Engineer: The target is a CARD domain-containing protein from Tylenchina, possibly just one domain of it: MTPNPNGVPPSRSLADIRAEQAGNLEQLRSRLVNVDPRDLVPLLVARHVLNTGDMALVYSQEQPSDQLDKLICLLKTKNHWLGPLTDALIRNGHGSVAEELMRISSARTPKVV

The starting minibinder is: VDLAAILKELLAEADDDESEDRLIRKLRRLLRRLKRALRRLSSGGGSSKSAKKMRKKAPNFFDMVRKVLKALQ

The predicted pose of the binder on its target:
């Protein structure tokens, strides 16, 4: 009789999922450098991914690169940004970036797949 | 009006569980305050570098807030 767990699937904590999604977002960073954060933030606030404080933090950055960096840092702390960010990218003409984000996110365990 | 003061207020009033109605009312109030601030800068006859910079940056923030309201409608 093997002392294996009784079919209990490996439970992924919310923190583990967030860390994986943060890694996926970081992998996308080089594709986001030409995207204006000021085009994305309103849609993310309307979808309740960001709050008004988050909007203020992003806007208060002087340089667009700093605004992008702040946006990425804020999203890393959120749990449900993938869909809203994908939609915001498409609506603002960055469909190729949205496509890459979705591809990265579906390939979360590439070696074991 | 000071854009920095408005942004500081938004940071202080941030609420992740805020209802859509409450968010809409907050953003409408912010738009009125931004509009009043821009009017005062224009009517003050101020062409100082500070007033000109504010007039340039405030429309971007105004437009961002307006876009949130449009997306919620």

Analyst: All structures and binding effects here are computed, so they are plausible estimates rather than measurements.

Engineer: The first round is M64G, in the binder's third helix. The methionine lies against target R38, V41, P42, M55 and Y59. What happens without it?

Analyst: The design is predicted to bind better, so M64G enters the baseline. G64 only grazes target P42 and Y59. Binder F61 gains target A56, while binder L7 loses Y59 and S60, and binder K57 loses a backbone hydrogen bond to Y59. Lost contacts hardly explain a gain, but methionine may be too bulky for the helix to settle here.

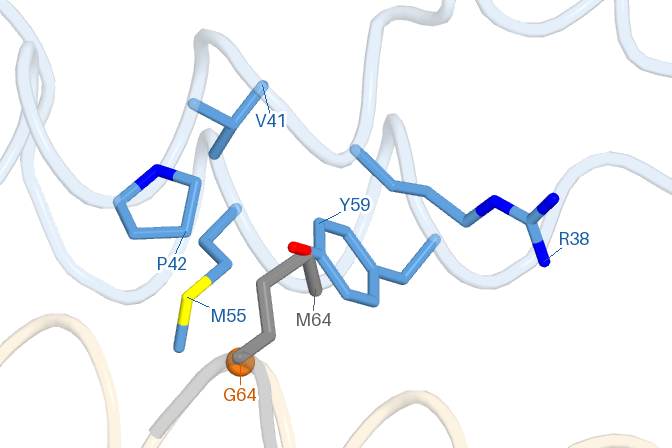
M64G, with the old side chain in gray, the new residue in orange, and target R38, V41, P42, M55 and Y59 in blue. Throughout, dashed lines are the polar contacts of just the one model drawn; some don't hold up in repeat predictions, and the text doesn't count them.

Engineer: What about L7E, L10F, L23M and L27R? In helix 1, L7 touches target A56, and L10 touches T52 and A56. In helix 2, L23 skims target V45, H48 and T52, and L27 skims T52.

Analyst: This is a far poorer predicted binder, with no reliable placement on the target. Swapping two leucines for charged residues could disrupt the interface or the binder's own core, though no single substitution can be blamed.

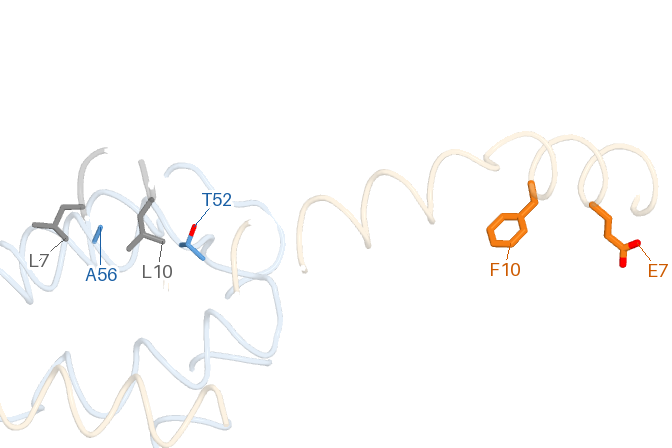
L10F and L7E overlaid on the earlier design's pose, with target T52 and A56.

Engineer: And D16Q with F61R? The binder's loop residue D16 hydrogen-bonds to target N51 near the like-charged D54. Binder F61 rests on target A56 and Y59.

Analyst: The pair is expected to reduce affinity greatly, and the binding arrangement becomes uncertain. Arginine probably suits that nonpolar patch poorly, although D16Q may contribute.

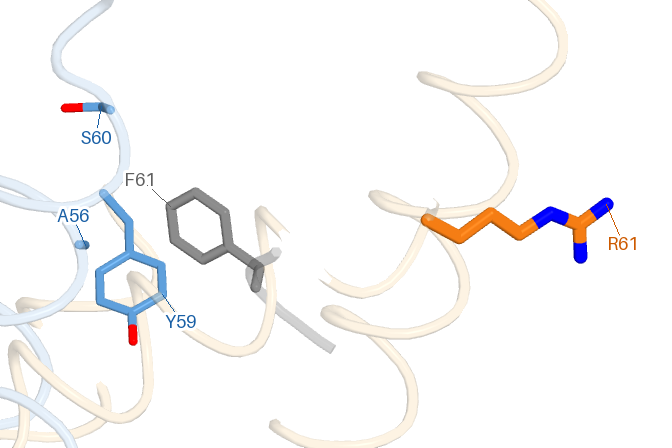
F61R overlaid on the earlier design's pose, with target A56, Y59 and S60.

Engineer: Binder N60, in helix 3, hydrogen-bonds to target R38. How does N60W fare?

Analyst: Predicted binding is about the same, so the baseline keeps N60. The tryptophan lies against target R38 and Y59, but binder L7 leaves A56 and binder D16 leaves N51 and D54. The added surface may just offset the lost interactions.

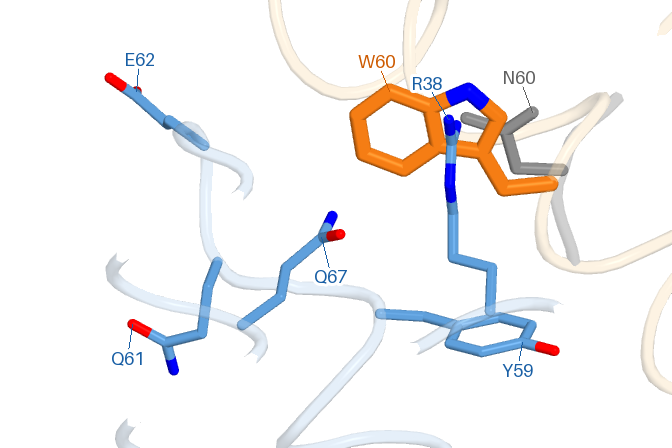
N60W with target R38, Y59, Q61, E62 and Q67.

Engineer: Next come E18K, K53R, F61W and L72F. Binder E18, in the loop, brushes target H48. In helix 3, K53 forms a salt bridge with target E62, F61 touches target A56 and Y59, and L72 touches target A46.

Analyst: The combination underperforms in silico. W61 and F72 keep their partners, but K18 has no lasting contact and R53 hardly reaches target E62. Binder L7 and D16 lose their contacts again. The larger rings might shift the binder without gaining anything.

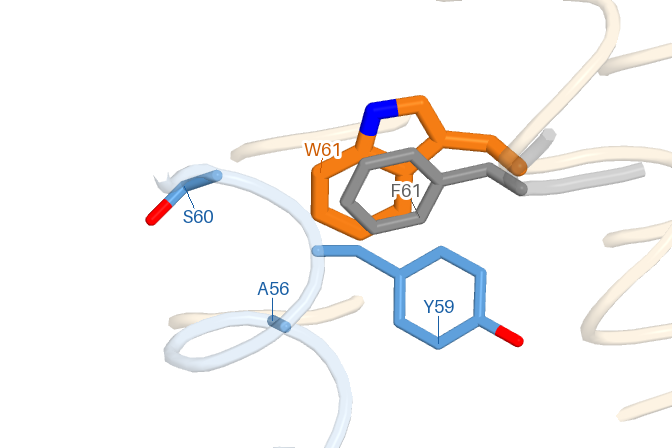
F61W with target A56, Y59 and S60.

Engineer: How about D15S, D16P, K57R and G64A? Binder D15 brushes target N51, and D16 bonds to it. Binder K57 bonds to the target's S60 backbone and pairs with E62, while G64 grazes target P42 and Y59.

Analyst: It is predicted to bind much worse. S15 and P16 are disengaged, R57 keeps only the salt bridge, and A64 meets target Y59. Proline may distort the loop, or even alanine may crowd position 64. This round cannot separate those ideas.

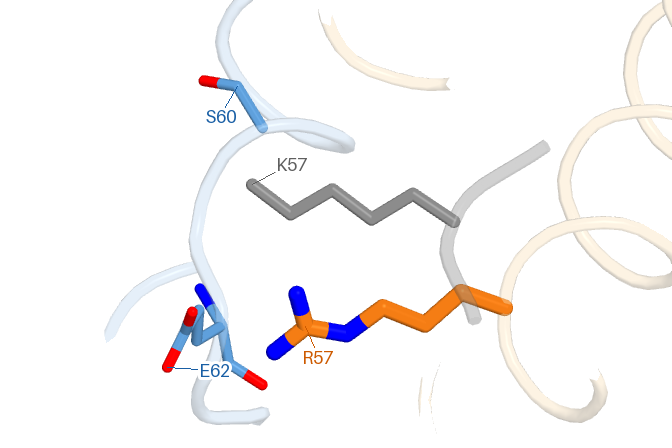
K57R with target S60 and E62.

Engineer: Consider D16N, E20D, K53A and K57R. Binder D16 bonds to target N51, E20 in helix 2 skims target H48, both lysines pair with target E62, and K57 also bonds to target S60.

Analyst: Together they are predicted to be harmless, but the baseline stays. N16 keeps its bond, D20 bonds to target H48, and R57 holds the S60 backbone. Both salt bridges disappear, perhaps balanced by new contacts from binder L10, A14 and F61 to target T52, N51 and S60, respectively.

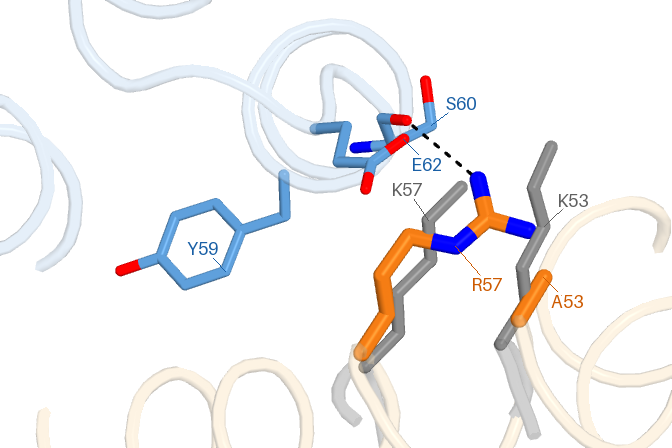
K57R and K53A with target Y59, S60 and E62.

Engineer: What does D15L do alone? That loop aspartate only brushes target N51.

Analyst: It is expected to reduce affinity. L15 finds no stable partner. Binder L10 gains a backbone bond to target T52, but binder L7 and D16 lose their contacts. A greasy side chain may be ill suited to this apparently exposed loop position.

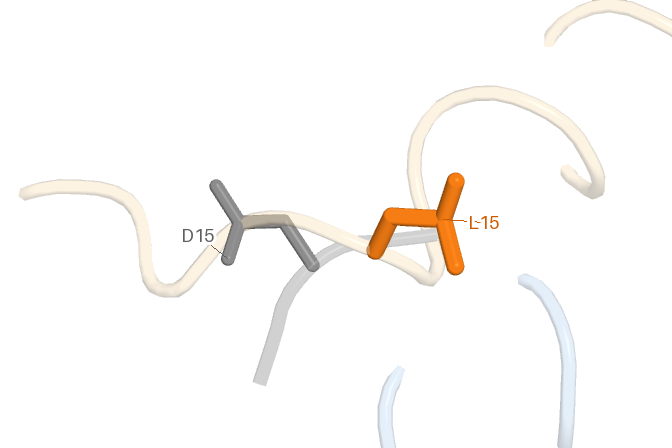
D15L, with no target residue near enough to be drawn.

Engineer: Now take L23V, N60D, A71G and L72K. Binder L23 skims target V45, H48 and T52, and N60 bonds to target R38. Late in helix 3, A71 grazes target L43 and A46, and L72 rests on A46.

Analyst: The set is predicted to be very harmful, leaving no trustworthy bound structure. Aspartate might seem a good partner for target R38, but glycine can weaken a helix and lysine brings charge to a nonpolar contact. Either could outweigh such a pairing.

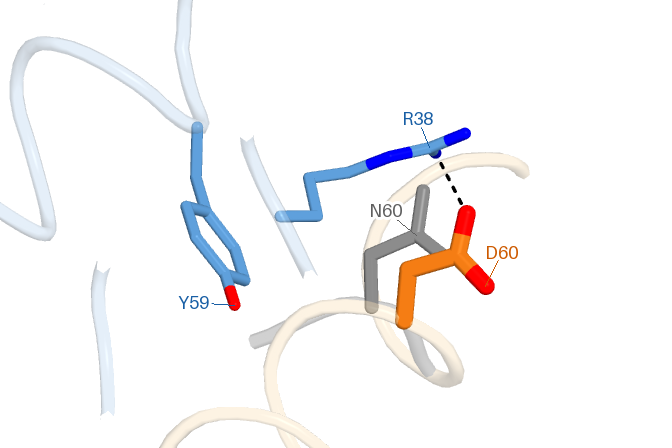
N60D with target R38 and Y59.

Engineer: What about L7M, K53R, K57M and N60W? Binder L7 touches target A56, both lysines pair with target E62, K57 bonds to the target's S60 backbone, and N60 bonds to target R38.

Analyst: This design outperforms the baseline in silico, and all four substitutions carry forward. W60 spreads across target R38, Y59 and E62. R53 lies along target E62, keeps the salt bridge and bonds to the S60 backbone. M57 contacts target S60, M7 grazes A56 and S60, and binder L10 gains a backbone bond to target T52. Since N60W alone is neutral, the gain may be cooperative, with R53 taking over the polar role of K57.

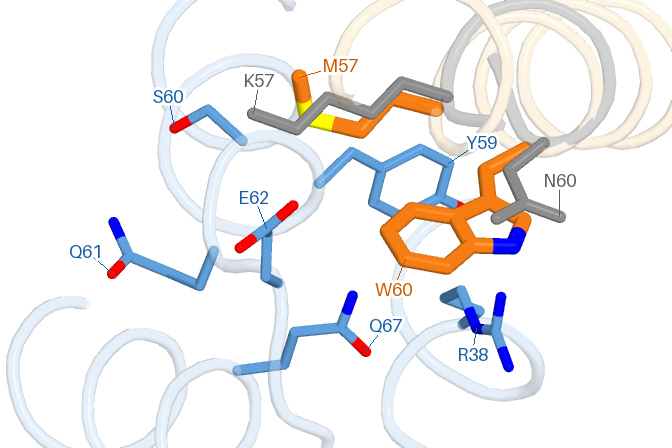
N60W and K57M with target R38, Y59, S60, Q61, E62 and Q67.

Engineer: From there, what of K56D with L72F? Binder K56 has marginal contact with target E62, and L72 sits against target A46.

Analyst: Predicted binding is far worse. F72 still meets target A46, but D56 has no persistent contact and binder W60 loses target E62. Repulsion between aspartate and that glutamate is plausible, though L72F has now appeared in two losing sets.

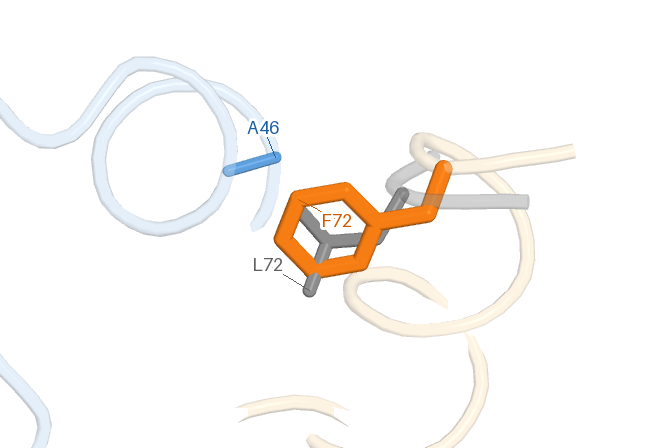
L72F with target A46.

Engineer: And V68T with L72W? Binder V68 nestles against target P42, V45 and A46, with L72 also on A46.

Analyst: The variant underperforms badly in silico and cannot be placed with confidence. Threonine puts a hydroxyl into a nonpolar patch, and tryptophan may be too large at 72. Either or both could be responsible.

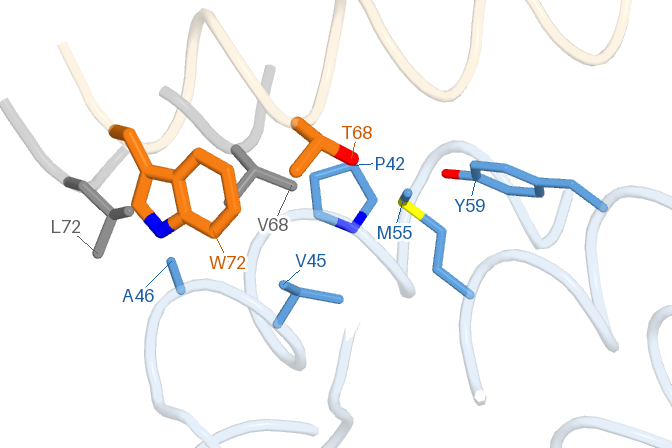
V68T and L72W with target P42, V45, A46, M55 and Y59.

Engineer: Binder A14, in the loop, touches target N51. What does A14Y do?

Analyst: Expected affinity is essentially unchanged, and alanine stays. The tyrosine also touches target N51, while binder D16 loses its bond there. The ring seems to find nothing extra to grip.

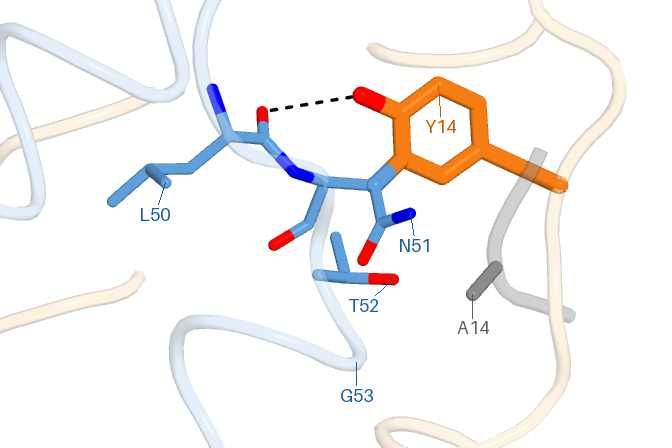
A14Y with target L50, N51, T52 and G53.

Engineer: How about F61Y, where the binder's phenylalanine lies on target A56 and Y59?

Analyst: It is predicted to bind about equally well, so F61 remains. Tyrosine keeps both contacts and hydrogen-bonds to the target backbone at A56 and S60. However, binder R53 loses its own S60 bond and binder L11 loses target L57, which suggests an even trade.

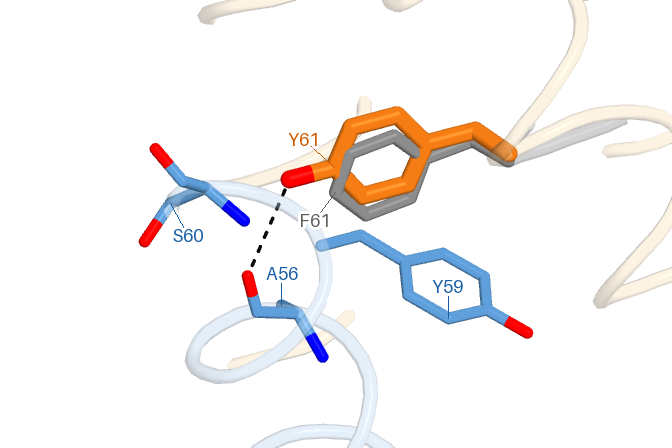
F61Y with target A56, Y59 and S60.

Engineer: Next are L11F, E20D, L23M and M57E. Binder L11, in helix 1, covers target G53, A56 and L57. Binder E20 and L23 skim target H48, L23 also skims T52, and M57 touches target S60.

Analyst: The result is a poorer predicted binder. F11 and E57 keep the same partners, D20 bonds to target H48, and M23 reaches target V45. These contacts don't explain the decline, although E57 adds negative charge in the vicinity of target E62.

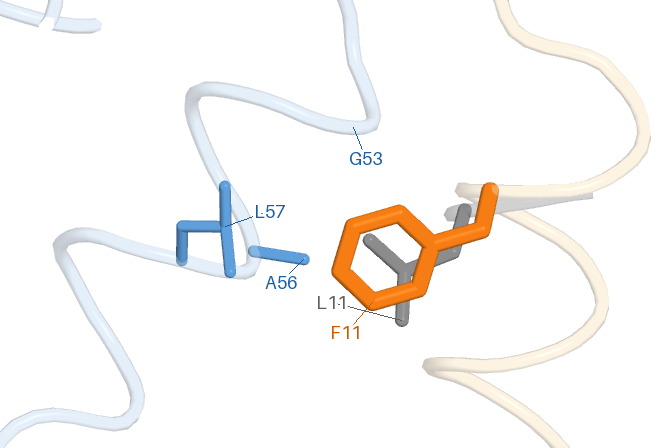
L11F with target G53, A56 and L57.

Engineer: What about L23M with A71Y? Binder L23 only skims target H48 and T52, and A71 only grazes target L43 and A46.

Analyst: The pair is expected to enhance affinity, and both join the baseline. M23 settles against target V45 and T52, and Y71 covers target P42, L43 and A46. Binder M7 gains target S60, though binder L11 loses A56 and L57, and binder R53 loses its S60 bond. Both new side chains probably fill underused space, but neither is tested alone.

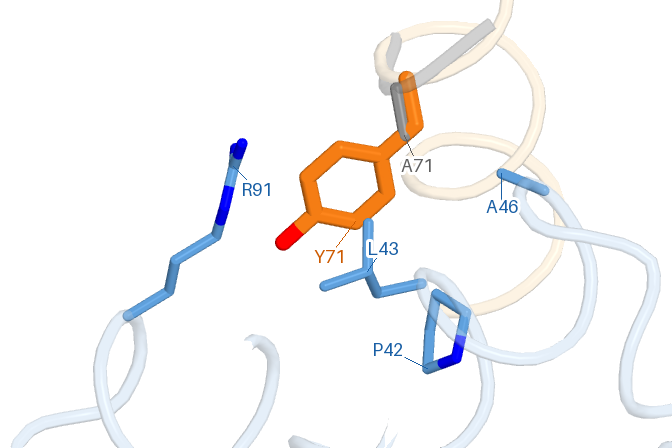
A71Y with target P42, L43, A46 and R91.

Engineer: Binder E9, in helix 1, has no regular contact with the target. What happens with E9D?

Analyst: It is predicted to be harmful, though D9 also stays clear of the target. Binder M7, L10 and M23 lose target S60, A56 and V45, respectively, while binder L11 gains A56 and V68 gains A46. Aspartate favors helices less than glutamate does, so the effect may be indirect.

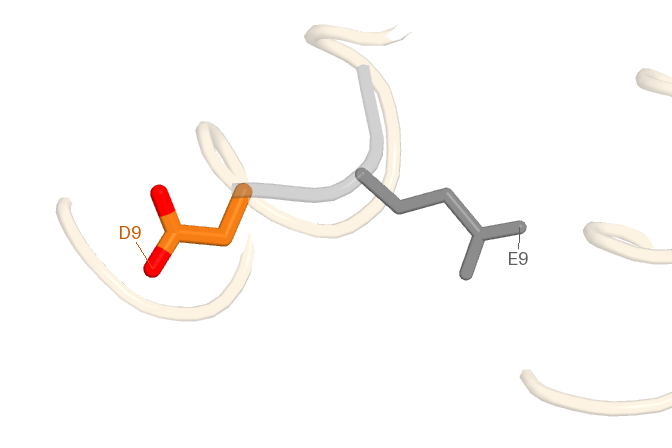
E9D, with no target residue close enough to show.

Engineer: And A14L, D16E, E18N and Y71H? In the binder's loop, A14 brushes target N51, T52 and G53, and E18 brushes T52. Binder D16 bonds to target N51 near D54 and now pairs with target K78. Binder Y71 covers target P42, L43 and A46.

Analyst: That design is predicted to bind worse. H71 keeps the same partners and L14 meets target T52, but E16 and N18 hold nothing consistently. Binder M7, L10 and L11 also shed contacts. A disturbed loop or the smaller, more polar ring could be the cause.

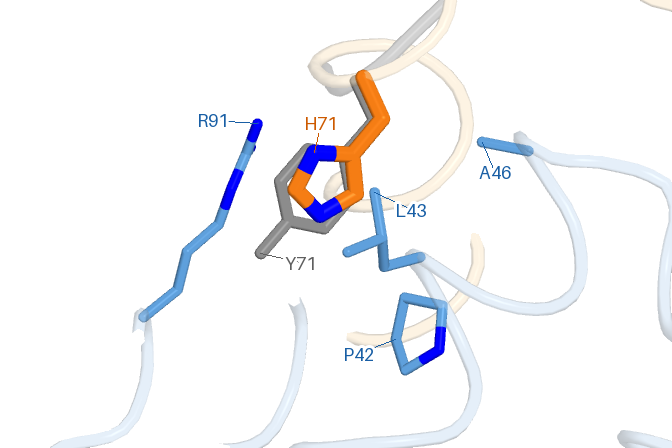
Y71H with target P42, L43, A46 and R91.

Engineer: Binder K26, in helix 2, lies against target T52 and hydrogen-bonds to it. What does K26I do?

Analyst: It underperforms in silico. I26 makes no lasting contact, and binder M23 loses target T52, although binder V68 gains target A46. Isoleucine lacks lysine's reach and its hydrogen-bonding tip, which likely accounts for the loss.

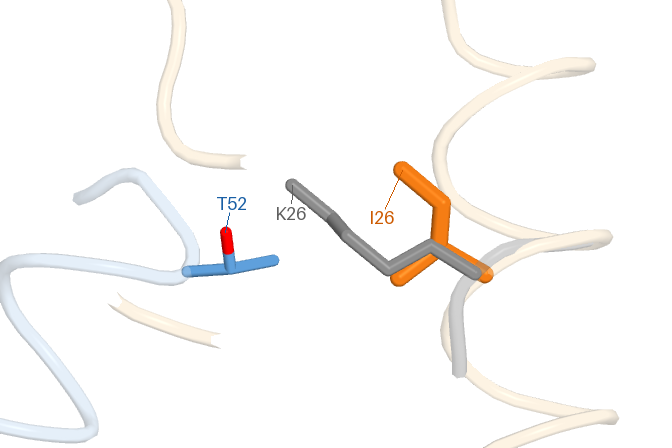
K26I with target T52.

Engineer: Which design comes out best overall?

Analyst: The baseline carrying L7M, L23M, K53R, K57M, N60W, M64G and A71Y. It is predicted to bind far better than the start, with a confidently modelled interface: VDLAAIMKELLAEADDDESEDRMIRKLRRLLRRLKRALRRLSSGGGSSKSAKRMRKMAPWFFDGVRKVLKYLQ

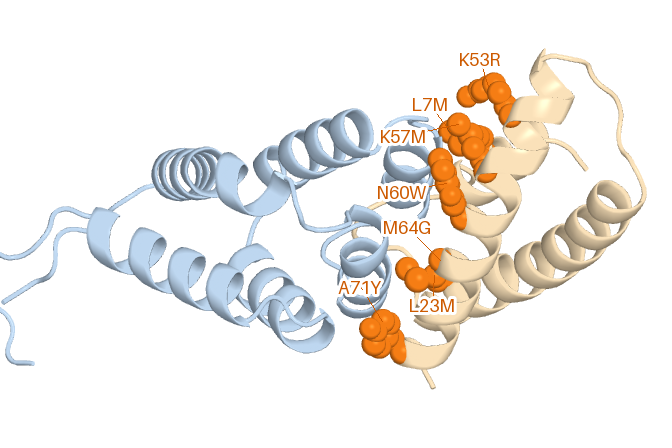
The final complex, with the target in pale blue, the binder in pale orange, and side chains that differ from the start as orange spheres.

Engineer: So what does this target want from a binder?

Analyst: The predictions favor a largely nonpolar face on helix 3. Binder W60 and F61 put aromatic rings around target Y59, and tyrosine also serves at 61. Glycine is preferred to methionine at 64, the only gain traced to a single substitution. Binder V68, Y71 and L72 cover the target patch of P42, L43, V45 and A46, while binder R53 offers positive charge to target E62.

On the other helices, the predictions favor nonpolar side chains at binder positions 7, 10, 11 and 23, facing target V45, T52, G53, A56 and S60, and a long hydrogen-bond donor at 26 for target T52. Binder D16 reaches target N51 and K78, though its N51 bond can go without a net predicted cost.

Taken singly, E9D, D15L and K26I are the substitutions to avoid, and E9D shows that a residue outside the interface can matter. Less certainly, because they come in combinations, the predictions disfavor acidic residues near target E62, charge at binder positions 7, 27 or 61, proline at 16, a polar side chain at 68, and lysine or large rings at 72.